# Antibody Fv designs against WhiB4

The target was the transcriptional regulator WhiB4 from Mycobacterium tuberculosis.

Target sequence: MSGTRPAARRTNLTAAQNVVRSVDAEERIAWVSKALCRTTDPDELFVRGAAQRKAAVICRHCPVMQECAADALDNKVEFGVWGGMTERQRRALLKQHPEVVSWSDYLEKRKRRTGTAG

Starting heavy (HC) and light (LC) chains, each numbered sequentially: VH: QVQLQQSGPRLVRPSQTLSLTCAISGDSVSKIANAWSWIRQSPSRGLEWLGRTYYYSKWQNDYAVSVKSRITVNPDTSRNQFTLQLNSVTPEDTALYYCARGRGVHAPGATRLDYWGQGTLVTVSS VL: QSALTQPASVSGSPGQSITISCTGTSSNVGGGDFLSWYQQHPDKAPKVLLYEVSRRPSGVSSRFSGSKSGNTASLTISGLQAEDQADYHCSSVDLKALIVFGGGTKLTVL

Here is the predicted structure of the unmutated complex.
């Protein structure tokens, strides 16, 4: 029964990725609406190099900083400051943790342990 | 400064494909935080968002449910432009078509349409 | 019809204040602050007046202000002037349809 049928329906092709824990579009829209940076000039966040450390300060008290960070890590976004992290910081995390399938799950578990008010 | 210049045919026969191009100057089609939309306007339907393309790690598209089966929006980074293709048109697709830049840090919220093309009136008629 | 409801027309005299409403649902207007207003003069493309409910882009007069309560957003134009005569459109993010527009409001300055 387990998925060898040619008539397995294309309705579940993306469900073959059901282990991948990307947030769905409705959930992404909901947290994006709460992001502090949504009112910031995007050009202030998409700076290069050392300026990214200063730009990341915008994220420090953002109630959805973790969701933003997880989204950028799960999508392997190369450029910009996301979730308080610079390009270099995200590359380092991805290199250090190649085993992580879902950064949203990973960071949620760490959030429970650190208790940072969001 | 950012300018969007539209081009494409004004008359399209039913069942054919409507194709429009929006050339961008003063900005890059691949710049993060920008989403590139097509919108149309008719007396009976008002403004109607059709779809967009944007770069977030890879090229992504969002399409309105009403046209999703017929629409393609593609970037062209070499010419710094993006295109609309709307297949199988009928007279109900007659409208004034606009391209526009959506601006926002996160693509789902890149909904502030701050620069618009000049508009292209497309008539679908035999 | 349109996902967001606006009055078809409003009118006012120079110097008065007028308000244009935009009513949606909890999945769009009530669900977040990605709400914009556009002004459109005849034969021209729309121009963004407000975004994020109440923010004005550079170059937009402080006579234009916005607010939202529940599922209804409002555009207020104070000190009405002849050049304010135009169509006004609201737009919101919708959880399923993404970008949706109201039906538009024709403002007449008497």
């Amino acid at each position: 029964m387990s998925g060898t049928r040619p008539a397995a329906r294309r309705t579940n092709l993306t469900a073959a990725q059901n282990v991948v824990r990307s947030v769905d579009a409705e959930e992404r829209i909901a947290w994006v609406s709460k992001a502090l940076c949504r009112t910031t000039d995007p050009d202030e966040l998409f700076v290069r190099g050392a300026a990214q450390r200063k730009a990341a300060v915008i994220c420090r008290h953002c109630p959805v900083m973790q969701e933003c960070a997880a989204d950028a890590l799960d999508n392997k976004v190369e450029f910009g400051v996301w979730g308080g992290m610079t390009e270099r910081q995200r590359r380092a995390l991805l290199k250090q943790h190649p085993e992580v399938v879902s950064w949203s799950d990973y960071l949620e578990k760490r959030k429970r342990r650190t208790g940072t008010a969001g | 400064q950012v300018q969007l210049q539209q081009s494409g045919p004004r008359l399209v026969r039913p069942s054919q494909t409507l194709s429009l191009t929006c050339a961008i100057s003063g900005d890059s089609v691949s710049k993060i935080a920008n989403a590139w939309s097509w919108i149309r306007q008719s007396p009976s339907r008002g403004l109607e968002w059709l779809g967009r393309t944007y770069y977030y790690s890879k090229w992504q598209n969002d399409y309105a449910v009403s046209v999703k089966s017929r629409i393609t929006v593609n970037p062209d980074t070499s010419r710094n432009q993006f295109t609309l293709q709307l297949n199988s048109v009928t007279p109900e697709d007659t409208a004034l078509y606009y391209c526009a830049r959506g601006r926002g840090v996160h693509a789902p919220g890149a909904t502030r349409l701050d620069y618009w093309g000049q508009g292209t009136l497309v008539t679908v008629s035999s | 019809q349109s996902a967001l409801t606006q009055p078809a027309s409003v009118s006012g005299s120079p110097g008065q204040s007028i308000t244009i409403s935009c009513t949606g649902t909890s999945s769009n207007v009530g669900g977040g602050d990605f709400l914009s207003w556009y002004q459109q003069h005849p034969d021209k493309a729309p121009k963004v007046l407000l975004y994020e409910v109440s923010r004005r882009p550079s170059g937009v007069s402080s006579r234009f202000s916005g607010s939202k309560s529940g599922n209804t957003a409002s555009l207020t134009i104070s000190g009405l002037q002849a050049e304010d005569q135009a169509d006004y459109h609201c737009s919101s993010v919708d959880l399923k349809a993404l970008i949706v527009f109201g039906g538009g409001t024709k403002l007449t300055v008497l």

Every structure and binding outcome here came from prediction, not measurement.

## Design 1: LC G31->K

Predicted binding with LC G31->K improved slightly. In CDR-L1, the glycine had grazed target S33, and the lysine only grazed target A30. HC S57 gained a hydrogen bond to the target K76 backbone, while LC D33 lost its salt bridge to target R38. This exchange did not clearly explain the gain. The design became the reference, the base for further mutations.

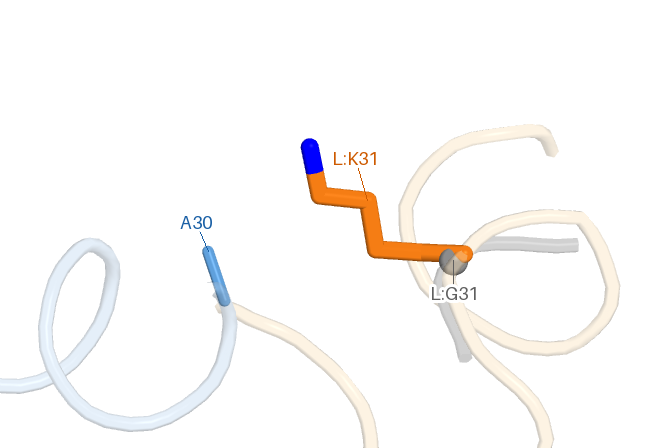
LC G31->K beside target A30, with the old residue gray, the new one orange and the target blue. In every panel, a dashed line is a polar contact in that particular model; some don't hold up in repeat predictions, and the text doesn't count them.

## Design 2: HC S57->K; LC K31->V, E52->S, D94->M

Status of these four mutations: predicted affinity fell far below the reference. HC S57 had hydrogen-bonded to the backbone of target N75 and K76, and LC E52 had paired with target R38. Losing these polar contacts may have mattered, but the new complex was too uncertain to interpret.

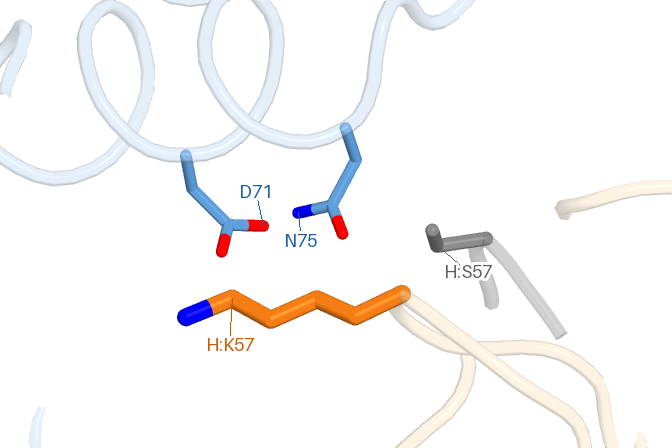
HC S57->K near target D71 and N75, with the old binder laid onto the new pose.

## Design 3: HC Y56->M

The prediction was that HC Y56->M greatly weakened binding. This CDR-H2 tyrosine had hydrogen-bonded to target D71 and rested against D71, N75, V77 and W82. No reliable binding geometry emerged with methionine, plausibly because it lacks both the flat ring and the hydroxyl.

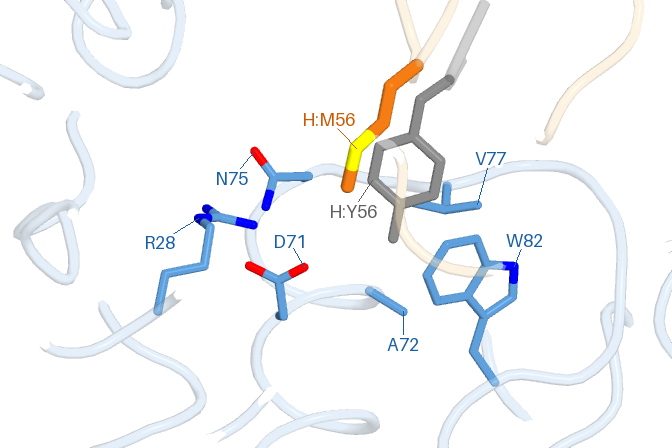
HC Y56->M among target D71, N75, V77 and W82.

## Design 4: HC Y56->I, V105->F; LC F34->A, K96->R

Modelled binding with this set worsened sharply, and the antibody could not be placed reliably. Two interface rings were gone: HC Y56, and LC F34, which had covered target V32, S33 and R38. Given design 3, losing the tyrosine might have been enough.

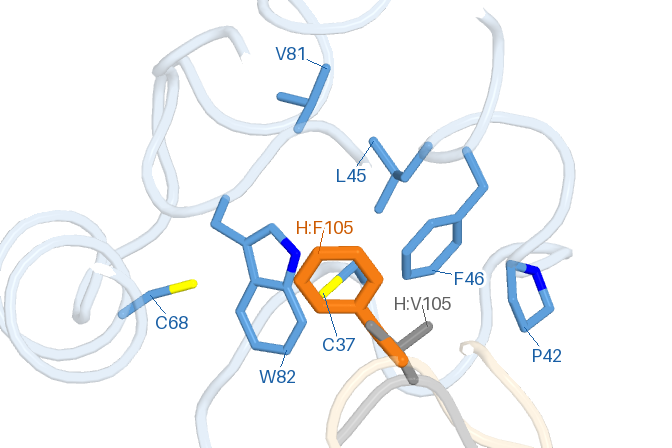
HC V105->F near target C37, P42, L45 and W82.

## Design 5: HC I32->P, N61->S, A107->P; LC L95->K

Status of this combination: predicted affinity improved over the reference. HC P32 kept the isoleucine's contact with target F46, HC P107 newly brushed target W82, and HC position 61 stayed off the interface. In CDR-L3, leucine had touched target E26 and I29; lysine kept only E26, whose charge it complements, while LC F34 and A97 picked up target I29.

The prolines may also have stiffened their loops, but no mutation's effect was isolated. All four were carried into the new reference.

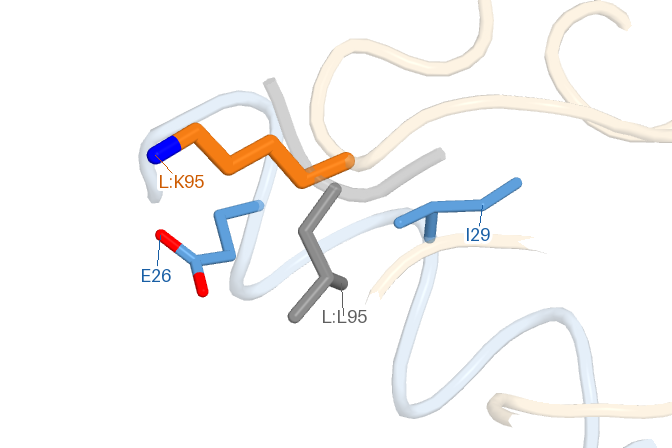
LC L95->K beside target E26 and I29.

## Design 6: HC V105->L, H106->F; LC R55->K, K95->S

The expectation from the model was that these mutations weakened binding. In CDR-H3, HC L105 lost the valine's contacts with target P42, L45 and W82. HC F106 reached target D71, against which HC Y56 no longer packed. LC K55 hydrogen-bonded to the target R38 backbone but brought two positive charges together. Any of these shifts could have contributed.

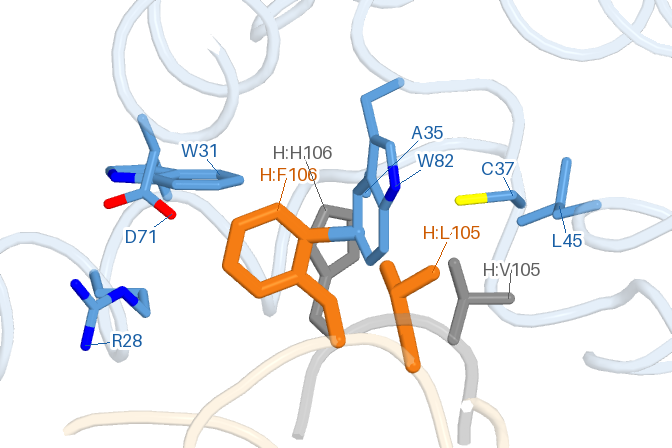
HC H106->F and V105->L among target W31, C37, D71 and W82.

## Design 7: HC V105->F

Computed binding with HC V105->F held about level. The larger side chain kept target C37, L45 and W82 and traded P42 for C68. Neighbouring HC H106 lost target C68 but gained a hydrogen bond to target D71. Gains and losses seemingly cancelled, and the reference kept valine.

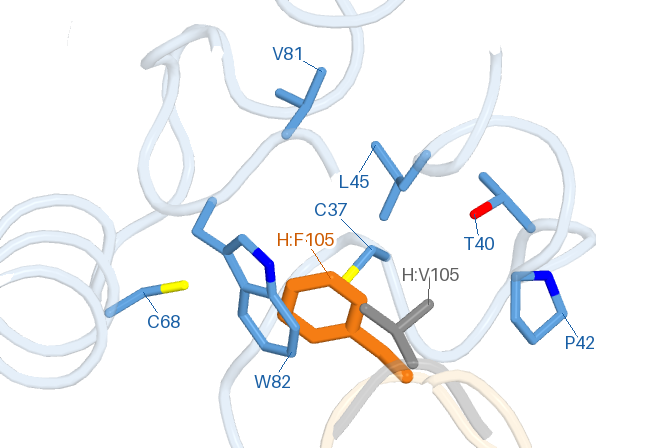
HC V105->F among target C37, L45, C68 and W82.

## Design 8: HC A33->G, V105->F, L113->F

Status of these three mutations: predicted affinity rose above the reference. HC F105 retained the valine's partners, target C37, P42, L45 and W82, and added F46. HC A33 had lain against target P42 and F46, which glycine only skimmed. HC position 113 made no lasting target contact before or after.

Since HC V105->F alone had been neutral, removing the alanine methyl may have made room for the ring, though an indirect effect of HC F113 remained possible. This became the reference.

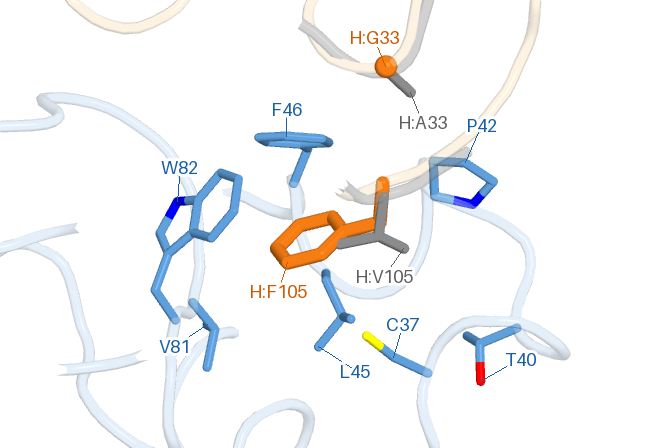
HC V105->F and A33->G near target P42, L45, F46 and W82.

## Design 9: HC F105->L

The prediction was that HC F105->L weakened binding severely. Leucine touched the same five target residues, so the contacts alone did not explain the drop. A broad aromatic face probably fitted beside target F46 and W82 better than a smaller, branched chain.

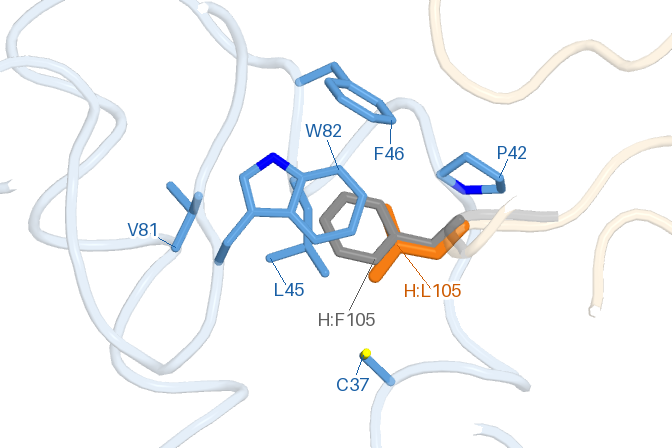
HC F105->L among target C37, P42, L45, F46 and W82.

## Design 10: HC F105->L, H106->F; LC R55->Q

Predicted binding with this trio worsened greatly. HC position 105 lost target W82, HC position 106 exchanged target C68 for A35 and C37, and LC Q55 kept the arginine's contact with target T39. The leucine alone had already been very costly, leaving the other two hard to judge.

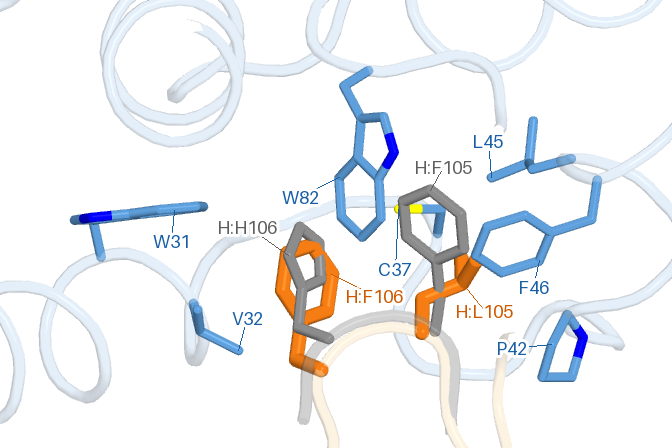
HC H106->F and F105->L near target W31, V32, C37 and W82.

## Design 11: HC G33->A, F105->P; LC K31->G

Status of these mutations: computed affinity diminished versus the reference. HC P105 touched only target C37 and R38, giving up most of the ring's hydrophobic patch, which was a likely cause. The restored HC A33 met target F46, and LC position 31 had no stable contact either way.

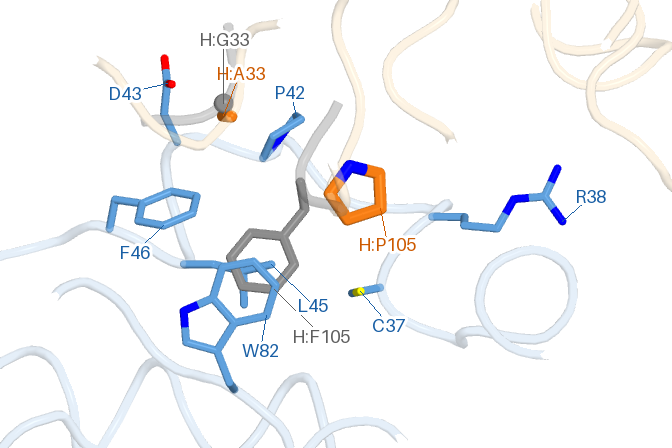
HC F105->P and G33->A near target C37, R38 and F46.

## Design 12: HC Y56->W, F105->V, H106->L; LC F34->L

The model suggested that these mutations weakened binding drastically, and it gave no trustworthy arrangement. Three rings that had together covered target residues including V32, L45 and W82 became aliphatic, while HC Y56 grew and lost the hydroxyl that had bonded to target D71. Their separate costs were unknown.

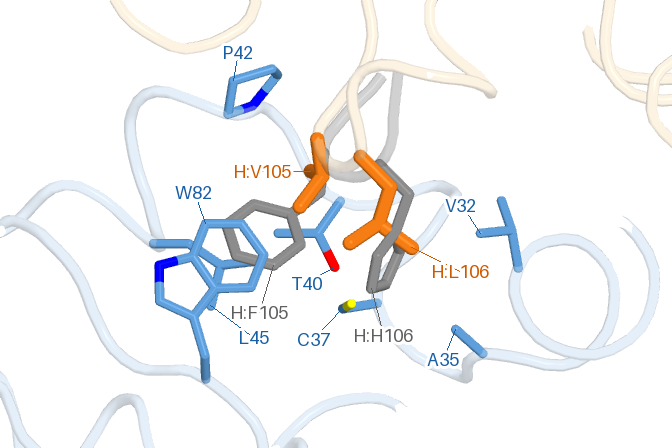
HC F105->V and H106->L among target V32, C37, L45 and W82.

## Design 13: HC G33->Y, P108->Y; LC F34->E

Modelled binding with this set worsened steeply despite new hydrogen bonds. HC Y33 bonded to the backbone of target L45 and V81, and HC Y108 to target D71. However, HC F105 lost target L45 and F46, suggesting that HC Y33 competed for its space. LC E34 bonded to target S33 but gave up the phenylalanine's nonpolar partners, target I29 and V32.

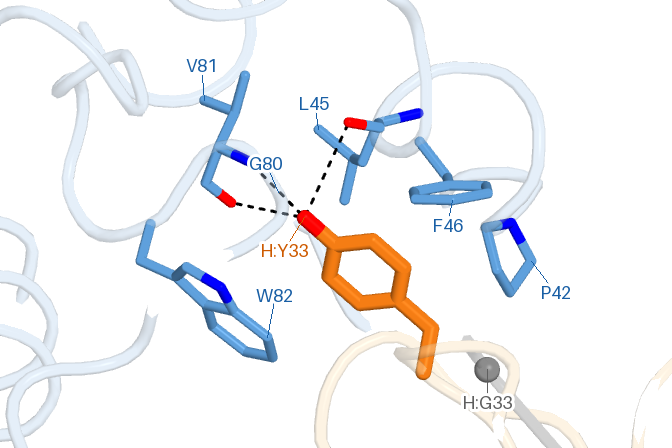
HC G33->Y among target L45, F46, V81 and W82.

## Design 14: HC G33->M, S57->T, F105->V

Status of this trio: predicted affinity dropped far below the reference. HC M33 settled against target P42 and F46, but HC V105 lacked the ring's reach to target F46 and W82. HC T57 also lost the serine's hydrogen bond to the target N75 backbone. The methionine apparently could not compensate.

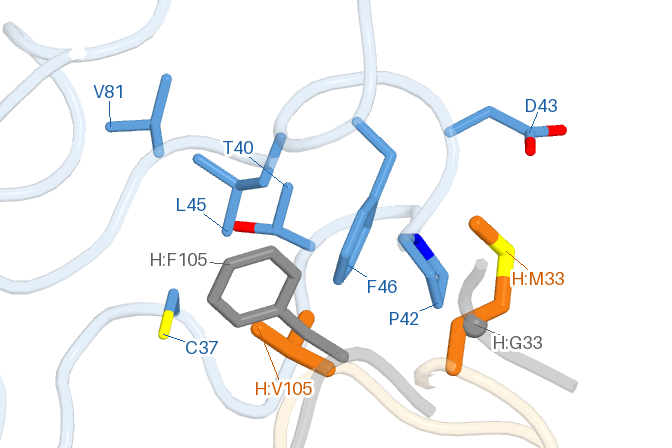
HC F105->V and G33->M near target C37, P42, L45 and F46.

## Design 15: HC Y56->E

The prediction was that HC Y56->E weakened binding. Glutamate formed a salt bridge with target R28 but abandoned the tyrosine's site at target D71, N75, V77 and W82. That partly acidic, partly nonpolar surface probably suited a carboxylate poorly.

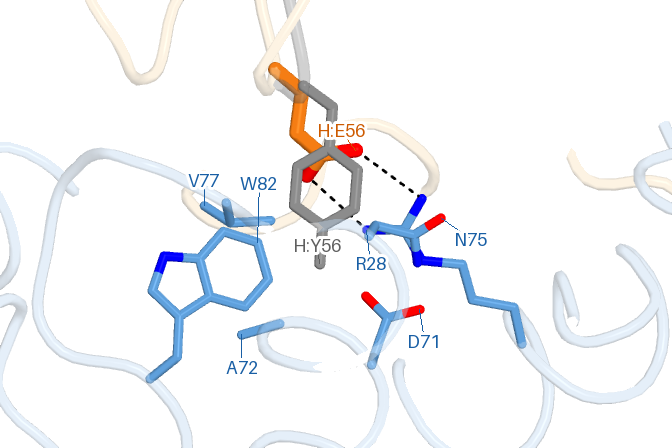
HC Y56->E near target R28, D71, V77 and W82.

## Design 16: HC K31->R

Computed binding with HC K31->R held roughly steady. Both CDR-H1 side chains formed a salt bridge with target D43, suggesting that either positive residue served. HC R103 lost its bridge to target D41, and the reference kept lysine.

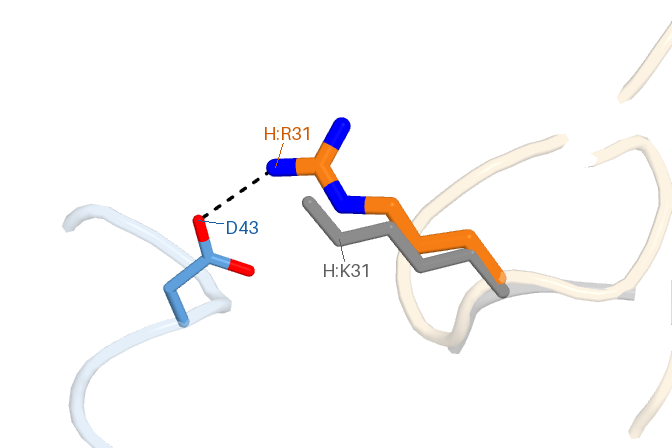
HC K31->R beside target D43.

## The resulting design

Design 8 was the best overall, with a confidently modelled interface and far better predicted binding than the start. It carried HC I32->P, A33->G, N61->S, V105->F, A107->P and L113->F, with LC G31->K and L95->K.

Final sequence: VH: QVQLQQSGPRLVRPSQTLSLTCAISGDSVSKPGNAWSWIRQSPSRGLEWLGRTYYYSKWQSDYAVSVKSRITVNPDTSRNQFTLQLNSVTPEDTALYYCARGRGFHPPGATRFDYWGQGTLVTVSS VL: QSALTQPASVSGSPGQSITISCTGTSSNVGKGDFLSWYQQHPDKAPKVLLYEVSRRPSGVSSRFSGSKSGNTASLTISGLQAEDQADYHCSSVDKKALIVFGGGTKLTVL

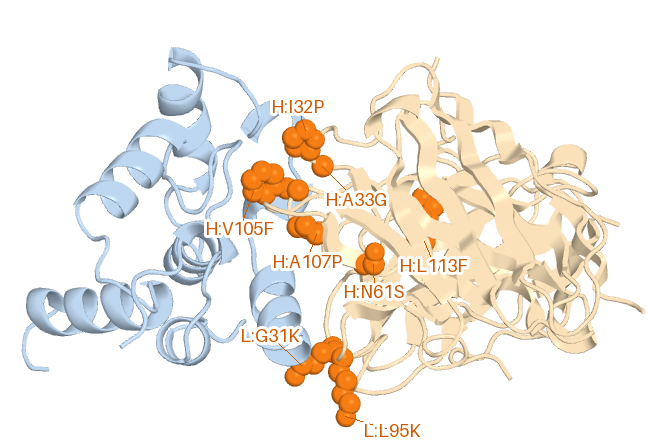
The final complex, with the target pale blue, the binder pale orange and the changed side chains as orange spheres.

## What WhiB4 wanted from a binder

The predictions most clearly favored two aromatics touching target W82: tyrosine at HC 56, hydrogen-bonded to target D71, and phenylalanine at HC 105, spanning target C37, P42, L45 and F46. The phenylalanine's advantage appeared only alongside HC G33 and F113.

Other contacts were less directly tested. HC H106 and LC F34 supplied rings around target V32, and the small, polar HC S57 bonded to the target N75 backbone. Positive HC K31 and R103 faced the acidic patch at target D41 and D43, while negative LC D33 and E52 paired with target R38.

The predictions disfavored replacing HC Y56 or shrinking HC F105. Combinations that put bulk at HC 33 or removed the LC F34 ring also fared poorly, even when they added hydrogen bonds.